Mutating a nanobody against a Capnocytophaga deoxynucleoside kinase

The target is deoxynucleoside kinase from Capnocytophaga, possibly just one domain of it.

Target sequence: MEEFVKLVEHILYMENFNTAITPDLKQKFIELNRTYGNNVPDKYKADVNRLYNSFRDKQSVEVDSNAYAVS

Starting nanobody, numbered sequentially along the chain: QVQLVESGGGLVQAGGSLRLSCAASGYTSSLKYMGWYRQAPGKERELVAGIRLAEGSTYYADSVKGRFTISRDNAKNTVYLQMNSLKPEDTAVYYCAAAGDRPGGDAYWGQGTQVTVSS

Predicted starting complex, target first:
């Protein structure tokens, strides 16, 4: 649990500073969320749910940012 | 607009201490978070420590926990990073970062200050 809460806080600070979340951190979050996600303190529940949905469903922003200008 | 100016970097022997300062100026009333990143040669910039300016609650990366302390002086719009028990692995350019509310908010960065820890 302590490791998961630290990871969540690390990611939230990175988001606040507009730092891209690395694939390694996303993978680590998904792995720890399976074990601890349902039991996080209430203050983190909304953020954990949002991060899970963001990391699971979507890398679609990367497709748009990787599209080269045709001209 | 917010400007951030770091100071306090330098050369220090392993086991030594340094204190970094980051002074914010401009439209600082919008700021809610400040923190420190570092970037070693050939590595990506990494989050070291953060602080919520209103509550004073802090965050530390595992690599520095117990050795580094972030603190604030809201009257001066300044944050500090006290770095103790320095190791050669702490050698990097240290950047101050600041942000307001995360959704749609801007993030601001300082120019960086060099910290070099010799063995």
């Amino acid at each position: 649990m302590e490791e998961f809460v630290k990871l969540v806080e690390h990611i939230l600070y990175m988001e606040n500073f507009n730092t891209a979340i690395t694939p390694d951190l996303k993978q680590k979050f998904i792995e720890l969320n399976r074990t601890y996600g349902n039991n996080v303190p209430d203050k983190y529940k909304a953020d954990v749910n949002r991060l899970y949905n963001s990391f699971r469903d979507k890398q679609s922003v990367e497709v748009d940012s990787n599209a080269y200008a045709v001209s | 607009q917010v400007q951030l100016v770091e100071s306090g970097g330098g050369l220090v022997q392993a086991g030594g201490s340094l204190r970094l300062s980051c002074a914010a100026s401009g439209y600082t009333s919008s700021l809610k978070y400040m923190g420190w990143y570092r970037q070693a040669p050939g590595k990506e910039r990494e989050l070291v420590a953060g602080i919520r300016l209103a509550e004073g609650s802090t965050y530390y990366a595992d690599s520095v926990k117990g050795r580094f302390t972030i603190s604030r002086d809201n009257a001066k719009n300044t944050v500090y990073l006290q770095m103790n028990s320095l190791k050669p692995e702490d050698t990097a350019v240290y950047y101050c970062a600041a942000a307001g509310d995360r959704p749609g908010g801007d993030a601001y960065w300082g120019q960086g200050t060099q910290v070099t820890v010799s063995s």

All structures and changes in binding described here are computed predictions, not measurements.

1. The first step is Y59I in the binder's CDR2, where the tyrosine lies against the target's helical K6, E9, H10 and Y13 and hydrogen-bonds to H10. Given this mutation, the binder is predicted to bind far worse, and the starting design remains the incumbent. No reliable pose emerges. Presumably a short, branched side chain cannot cover this stretch of helix as a broad ring does.

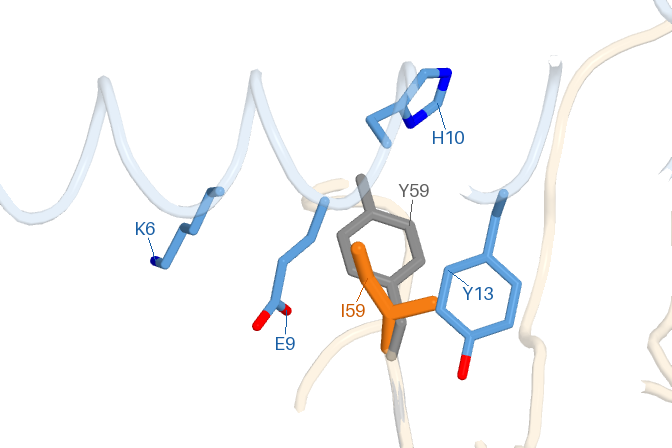
Y59I overlaid on the earlier design's pose, with the old side chain gray, the new one orange, and target K6, E9, H10 and Y13 blue. Throughout, dashed lines are the polar contacts of just the one model drawn; the discussion ignores those that don't recur across predictions.

2. Y33V replaces a CDR1 tyrosine that contacts target N16 and F17. The variant is predicted to engage the target more strongly and becomes the incumbent. Valine keeps those contacts and adds target Y13. Elsewhere in the binder, R52 now meets Y13, A99 meets N16, and the D101 backbone hydrogen-bonds to N16. Removing the bulky ring probably lets the surrounding loops settle closer.

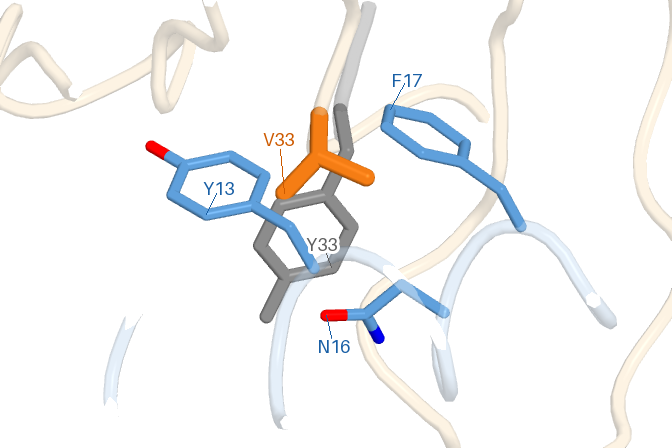
Y33V with target Y13, N16 and F17.

3. G35D puts a carboxylate at a CDR1 position that only grazes target F17. In the prediction this seems to hurt binding badly, and it is dropped. The model cannot place the binder with confidence. The glycine likely leaves room for F17, whereas aspartate would crowd the ring and bury a charge beside it.

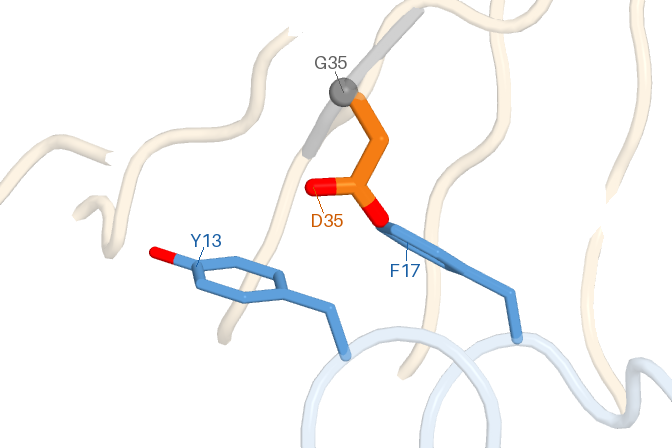
G35D overlaid on the earlier pose, with target Y13 and F17.

4. D101N neutralizes a CDR3 residue whose backbone hydrogen-bonds to target N16. If it is introduced, binding is expected to stay about the same, so the incumbent stands. The asparagine only brushes N16, suggesting that neither the charge nor that hydrogen bond contributes much.

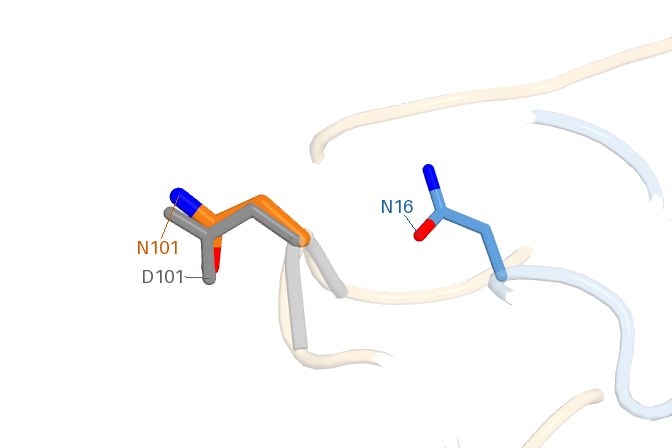
D101N with target N16.

5. A107S adds a hydroxyl to a CDR3 alanine resting against target F17 and N18. Per the model, it probably leaves recognition intact, and it is not adopted. Serine stays against F17 and hydrogen-bonds to both the F17 backbone and N18. These bonds may simply repay the cost of stripping water from the polar groups.

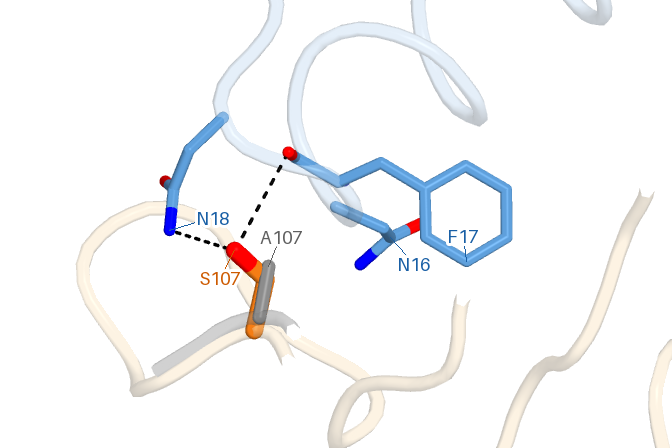
A107S with target N16, F17 and N18.

6. G50L places a leucine in CDR2, where glycine makes only slight contact with target Y13. After this mutation the binder is predicted to bind far more loosely, and glycine stays. There is no trustworthy pose to inspect, but the space that glycine leaves may be just what the Y13 ring needs.

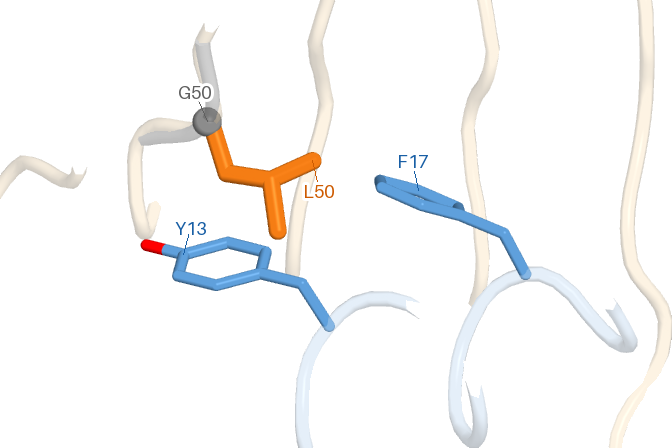
G50L overlaid on the earlier pose, with target Y13 and F17.

7. G50D tries a smaller, charged side chain at the same glycine beside target Y13. With it, the binder is expected to bind far worse, and the incumbent is unchanged. Again no convincing complex forms. Since hydrophobic and acidic residues fare alike, lack of room looks a better explanation than polarity.

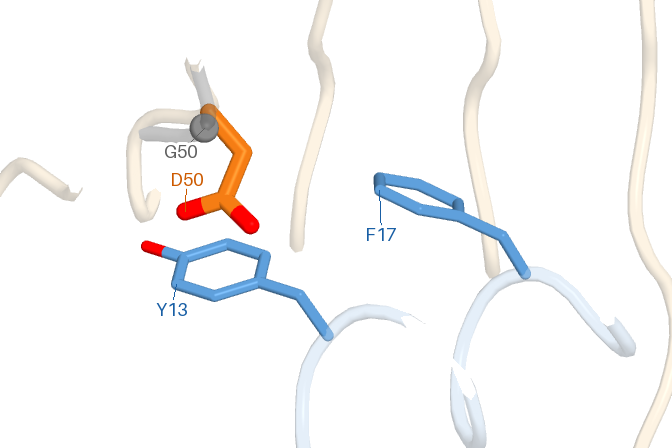
G50D overlaid on the earlier pose, with target Y13 and F17.

8. A99I enlarges a CDR3 alanine that touches target N16 and F17. The variant is predicted to engage the target far less strongly than the incumbent and is set aside. Its placement is uncertain. A methyl group probably fills the available space, so a branched side chain would push the target away.

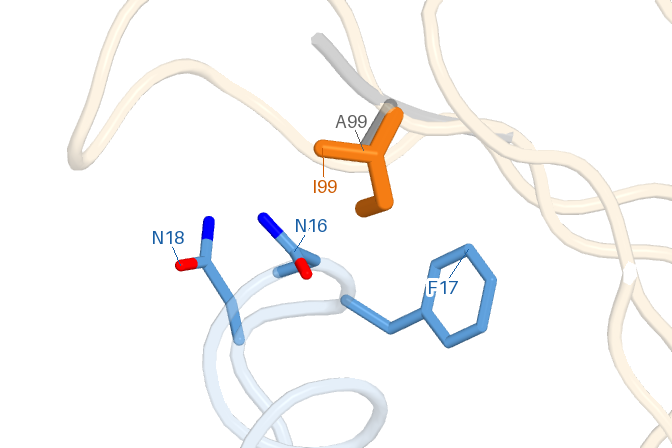
A99I overlaid on the earlier pose, with target N16, F17 and N18.

9. A97F puts an aromatic ring on another CDR3 alanine that contacts target F17. Computationally, this seems to hurt binding severely, and alanine is retained. No dependable pose is found. Aromatic rings can stack favorably, but this one likely competes for the space F17 occupies.

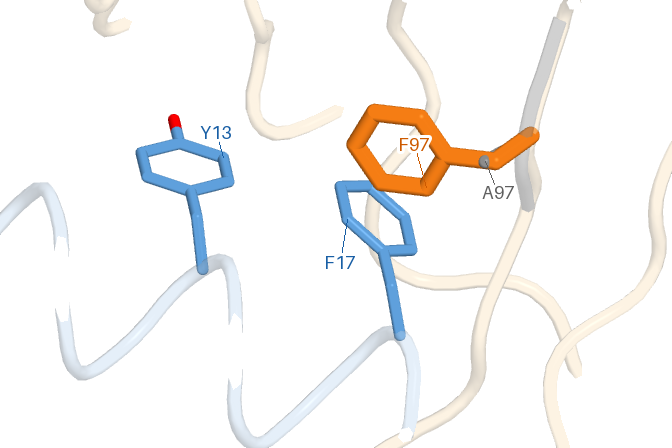
A97F overlaid on the earlier pose, with target Y13 and F17.

10. R102H changes a CDR3 arginine that formed a salt bridge with target E15 in the starting design but only skims N16 in the incumbent. With histidine introduced, predicted binding stays about the same, and the mutation is not kept. Histidine also just skims N16, and the binder's D101 loses its backbone bond to that residue. This part of the loop appears to carry little load.

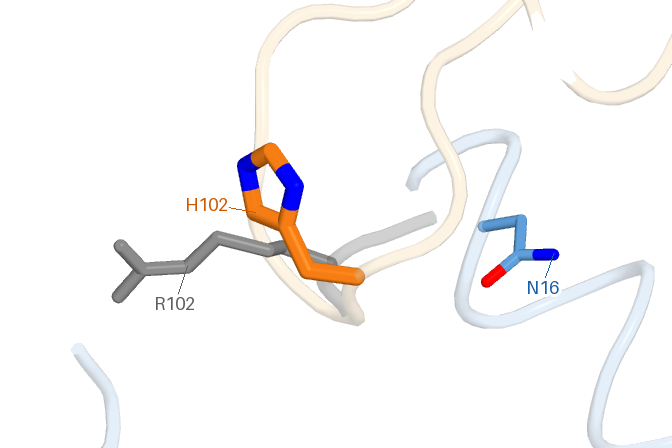
R102H with target N16.

11. G50I returns to the CDR2 glycine at the edge of target Y13, now with a β-branched residue. Per the model, it probably impairs recognition severely, so the incumbent holds. The pose is unreliable. Branching close to the backbone would be awkward in a tight gap, which fits the earlier results here.

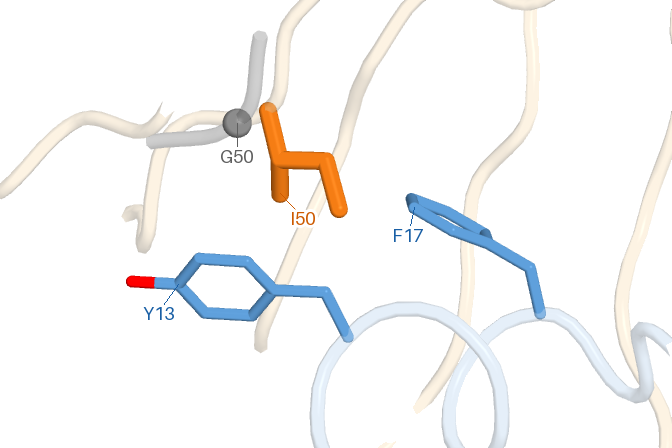
G50I with target Y13 and F17.

12. G35W installs tryptophan at the CDR1 glycine that lightly touches target F17. Afterward the binder is expected to bind far more loosely, and the mutation is discarded. The model settles on no credible complex. Taken with G35D, this suggests that added volume is the problem, whatever its chemistry.

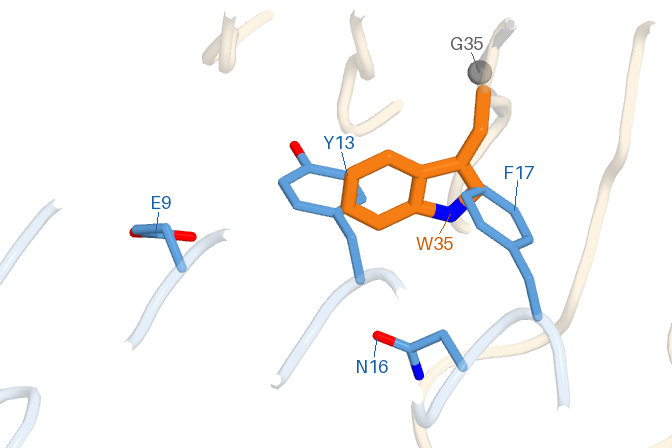
G35W overlaid on the earlier pose, with target E9, Y13, N16 and F17.

13. A107F brings a large ring to the CDR3 alanine against target F17 and N18. Given this mutation, the binder is predicted to bind worse, and A107 stays. Phenylalanine keeps both contacts, while binder L47 gains F17 and R102 leans against N16. However, R102 also nears the like-charged target R50, binder Y59 loses E9, and the backbone bonds from D101 to N16 and G105 to N18 disappear. The ring apparently fits only by shifting the interface, which serine did not require.

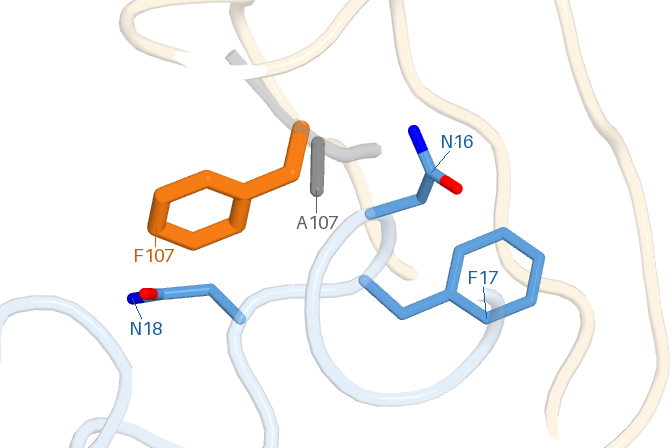
A107F with target N16, F17 and N18.

14. G50F offers an aromatic side chain in place of the glycine that grazes target Y13. In the model, the variant engages the target far less strongly than the incumbent, and it is not carried forward. No pose is well supported. Aliphatic, acidic and aromatic replacements all fare similarly, pointing to a need for empty space or for glycine's backbone freedom.

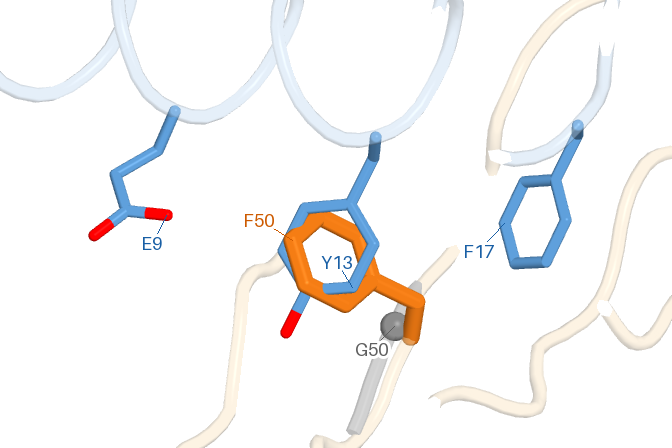
G50F overlaid on the earlier pose, with target E9, Y13 and F17.

15. G105A adds a methyl to a CDR3 glycine whose backbone hydrogen-bonds to target N18. This seems not to matter for predicted binding, and the incumbent remains. The bond survives, and binder D62 makes closer contact with target K6. The methyl probably points clear of the target, leaving the backbone to do the work.

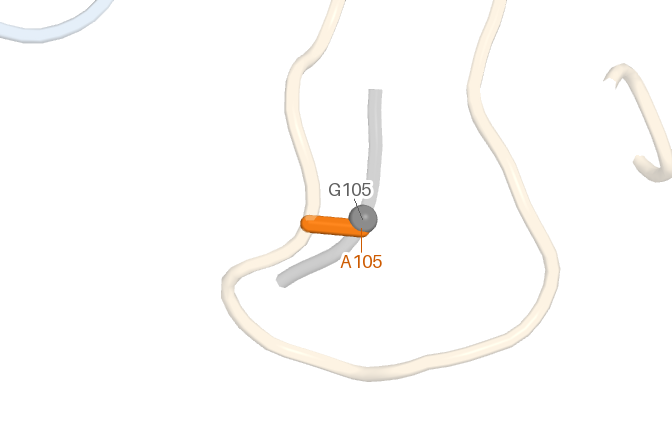
G105A, with no target residue near enough to be drawn.

16. Y59W enlarges the CDR2 aromatic that spans target K6, E9, H10 and Y13 and hydrogen-bonds to H10. If it is introduced, binding is predicted to improve, and this variant becomes the incumbent. Tryptophan covers the same residues but hydrogen-bonds to the K6 backbone instead of H10. Binder L47 also reaches F17, and the I51 backbone bonds to Y13. Together with Y59I, this suggests that a broad aromatic face matters more than the bond to H10.

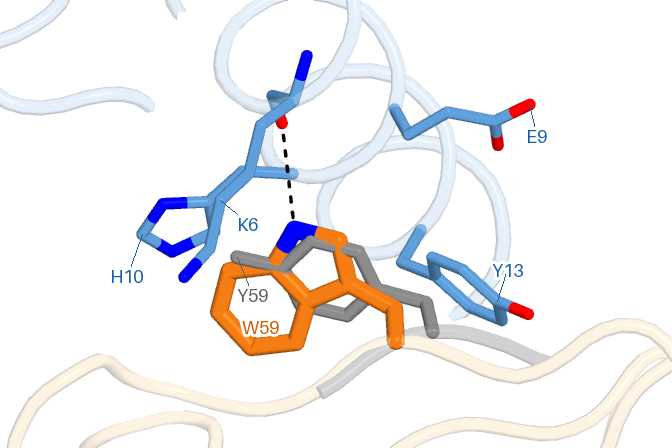
Y59W with target K6, E9, H10 and Y13.

The best design carries Y33V and Y59W. It is predicted to bind far better than the start, though its modelled interface is only moderately confident.

Final sequence: QVQLVESGGGLVQAGGSLRLSCAASGYTSSLKVMGWYRQAPGKERELVAGIRLAEGSTWYADSVKGRFTISRDNAKNTVYLQMNSLKPEDTAVYYCAAAGDRPGGDAYWGQGTQVTVSS

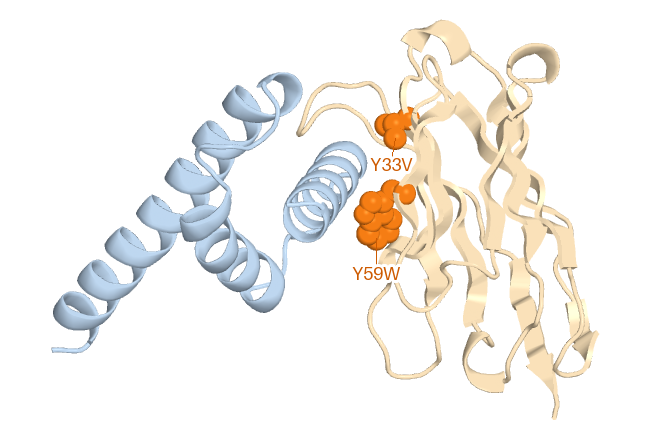
The final complex, with the target pale blue, the binder pale orange, and side chains that differ from the start as orange spheres.

For this target, the predictions favor a large aromatic at binder position 59, with tryptophan the best of those tried, lying along target K6, E9, H10 and Y13. Around target Y13, N16 and F17 they favor small binder residues: valine at 33, glycine at 35 and 50, alanine at 97 and 99, and alanine or serine at 107. The target's own rings seem to supply the bulk, and the binder supplies the hollow.

Binder Y37 and L47 also contact F17, while R52 and D62 form salt bridges with target E9 and K6, but none of these was mutated. The modest changes tried at binder positions 101, 102 and 105 make little predicted difference. The things to avoid are trading the ring at 59 for a short aliphatic side chain, adding side chains at 35 or 50, and putting bulk at 97, 99 or 107.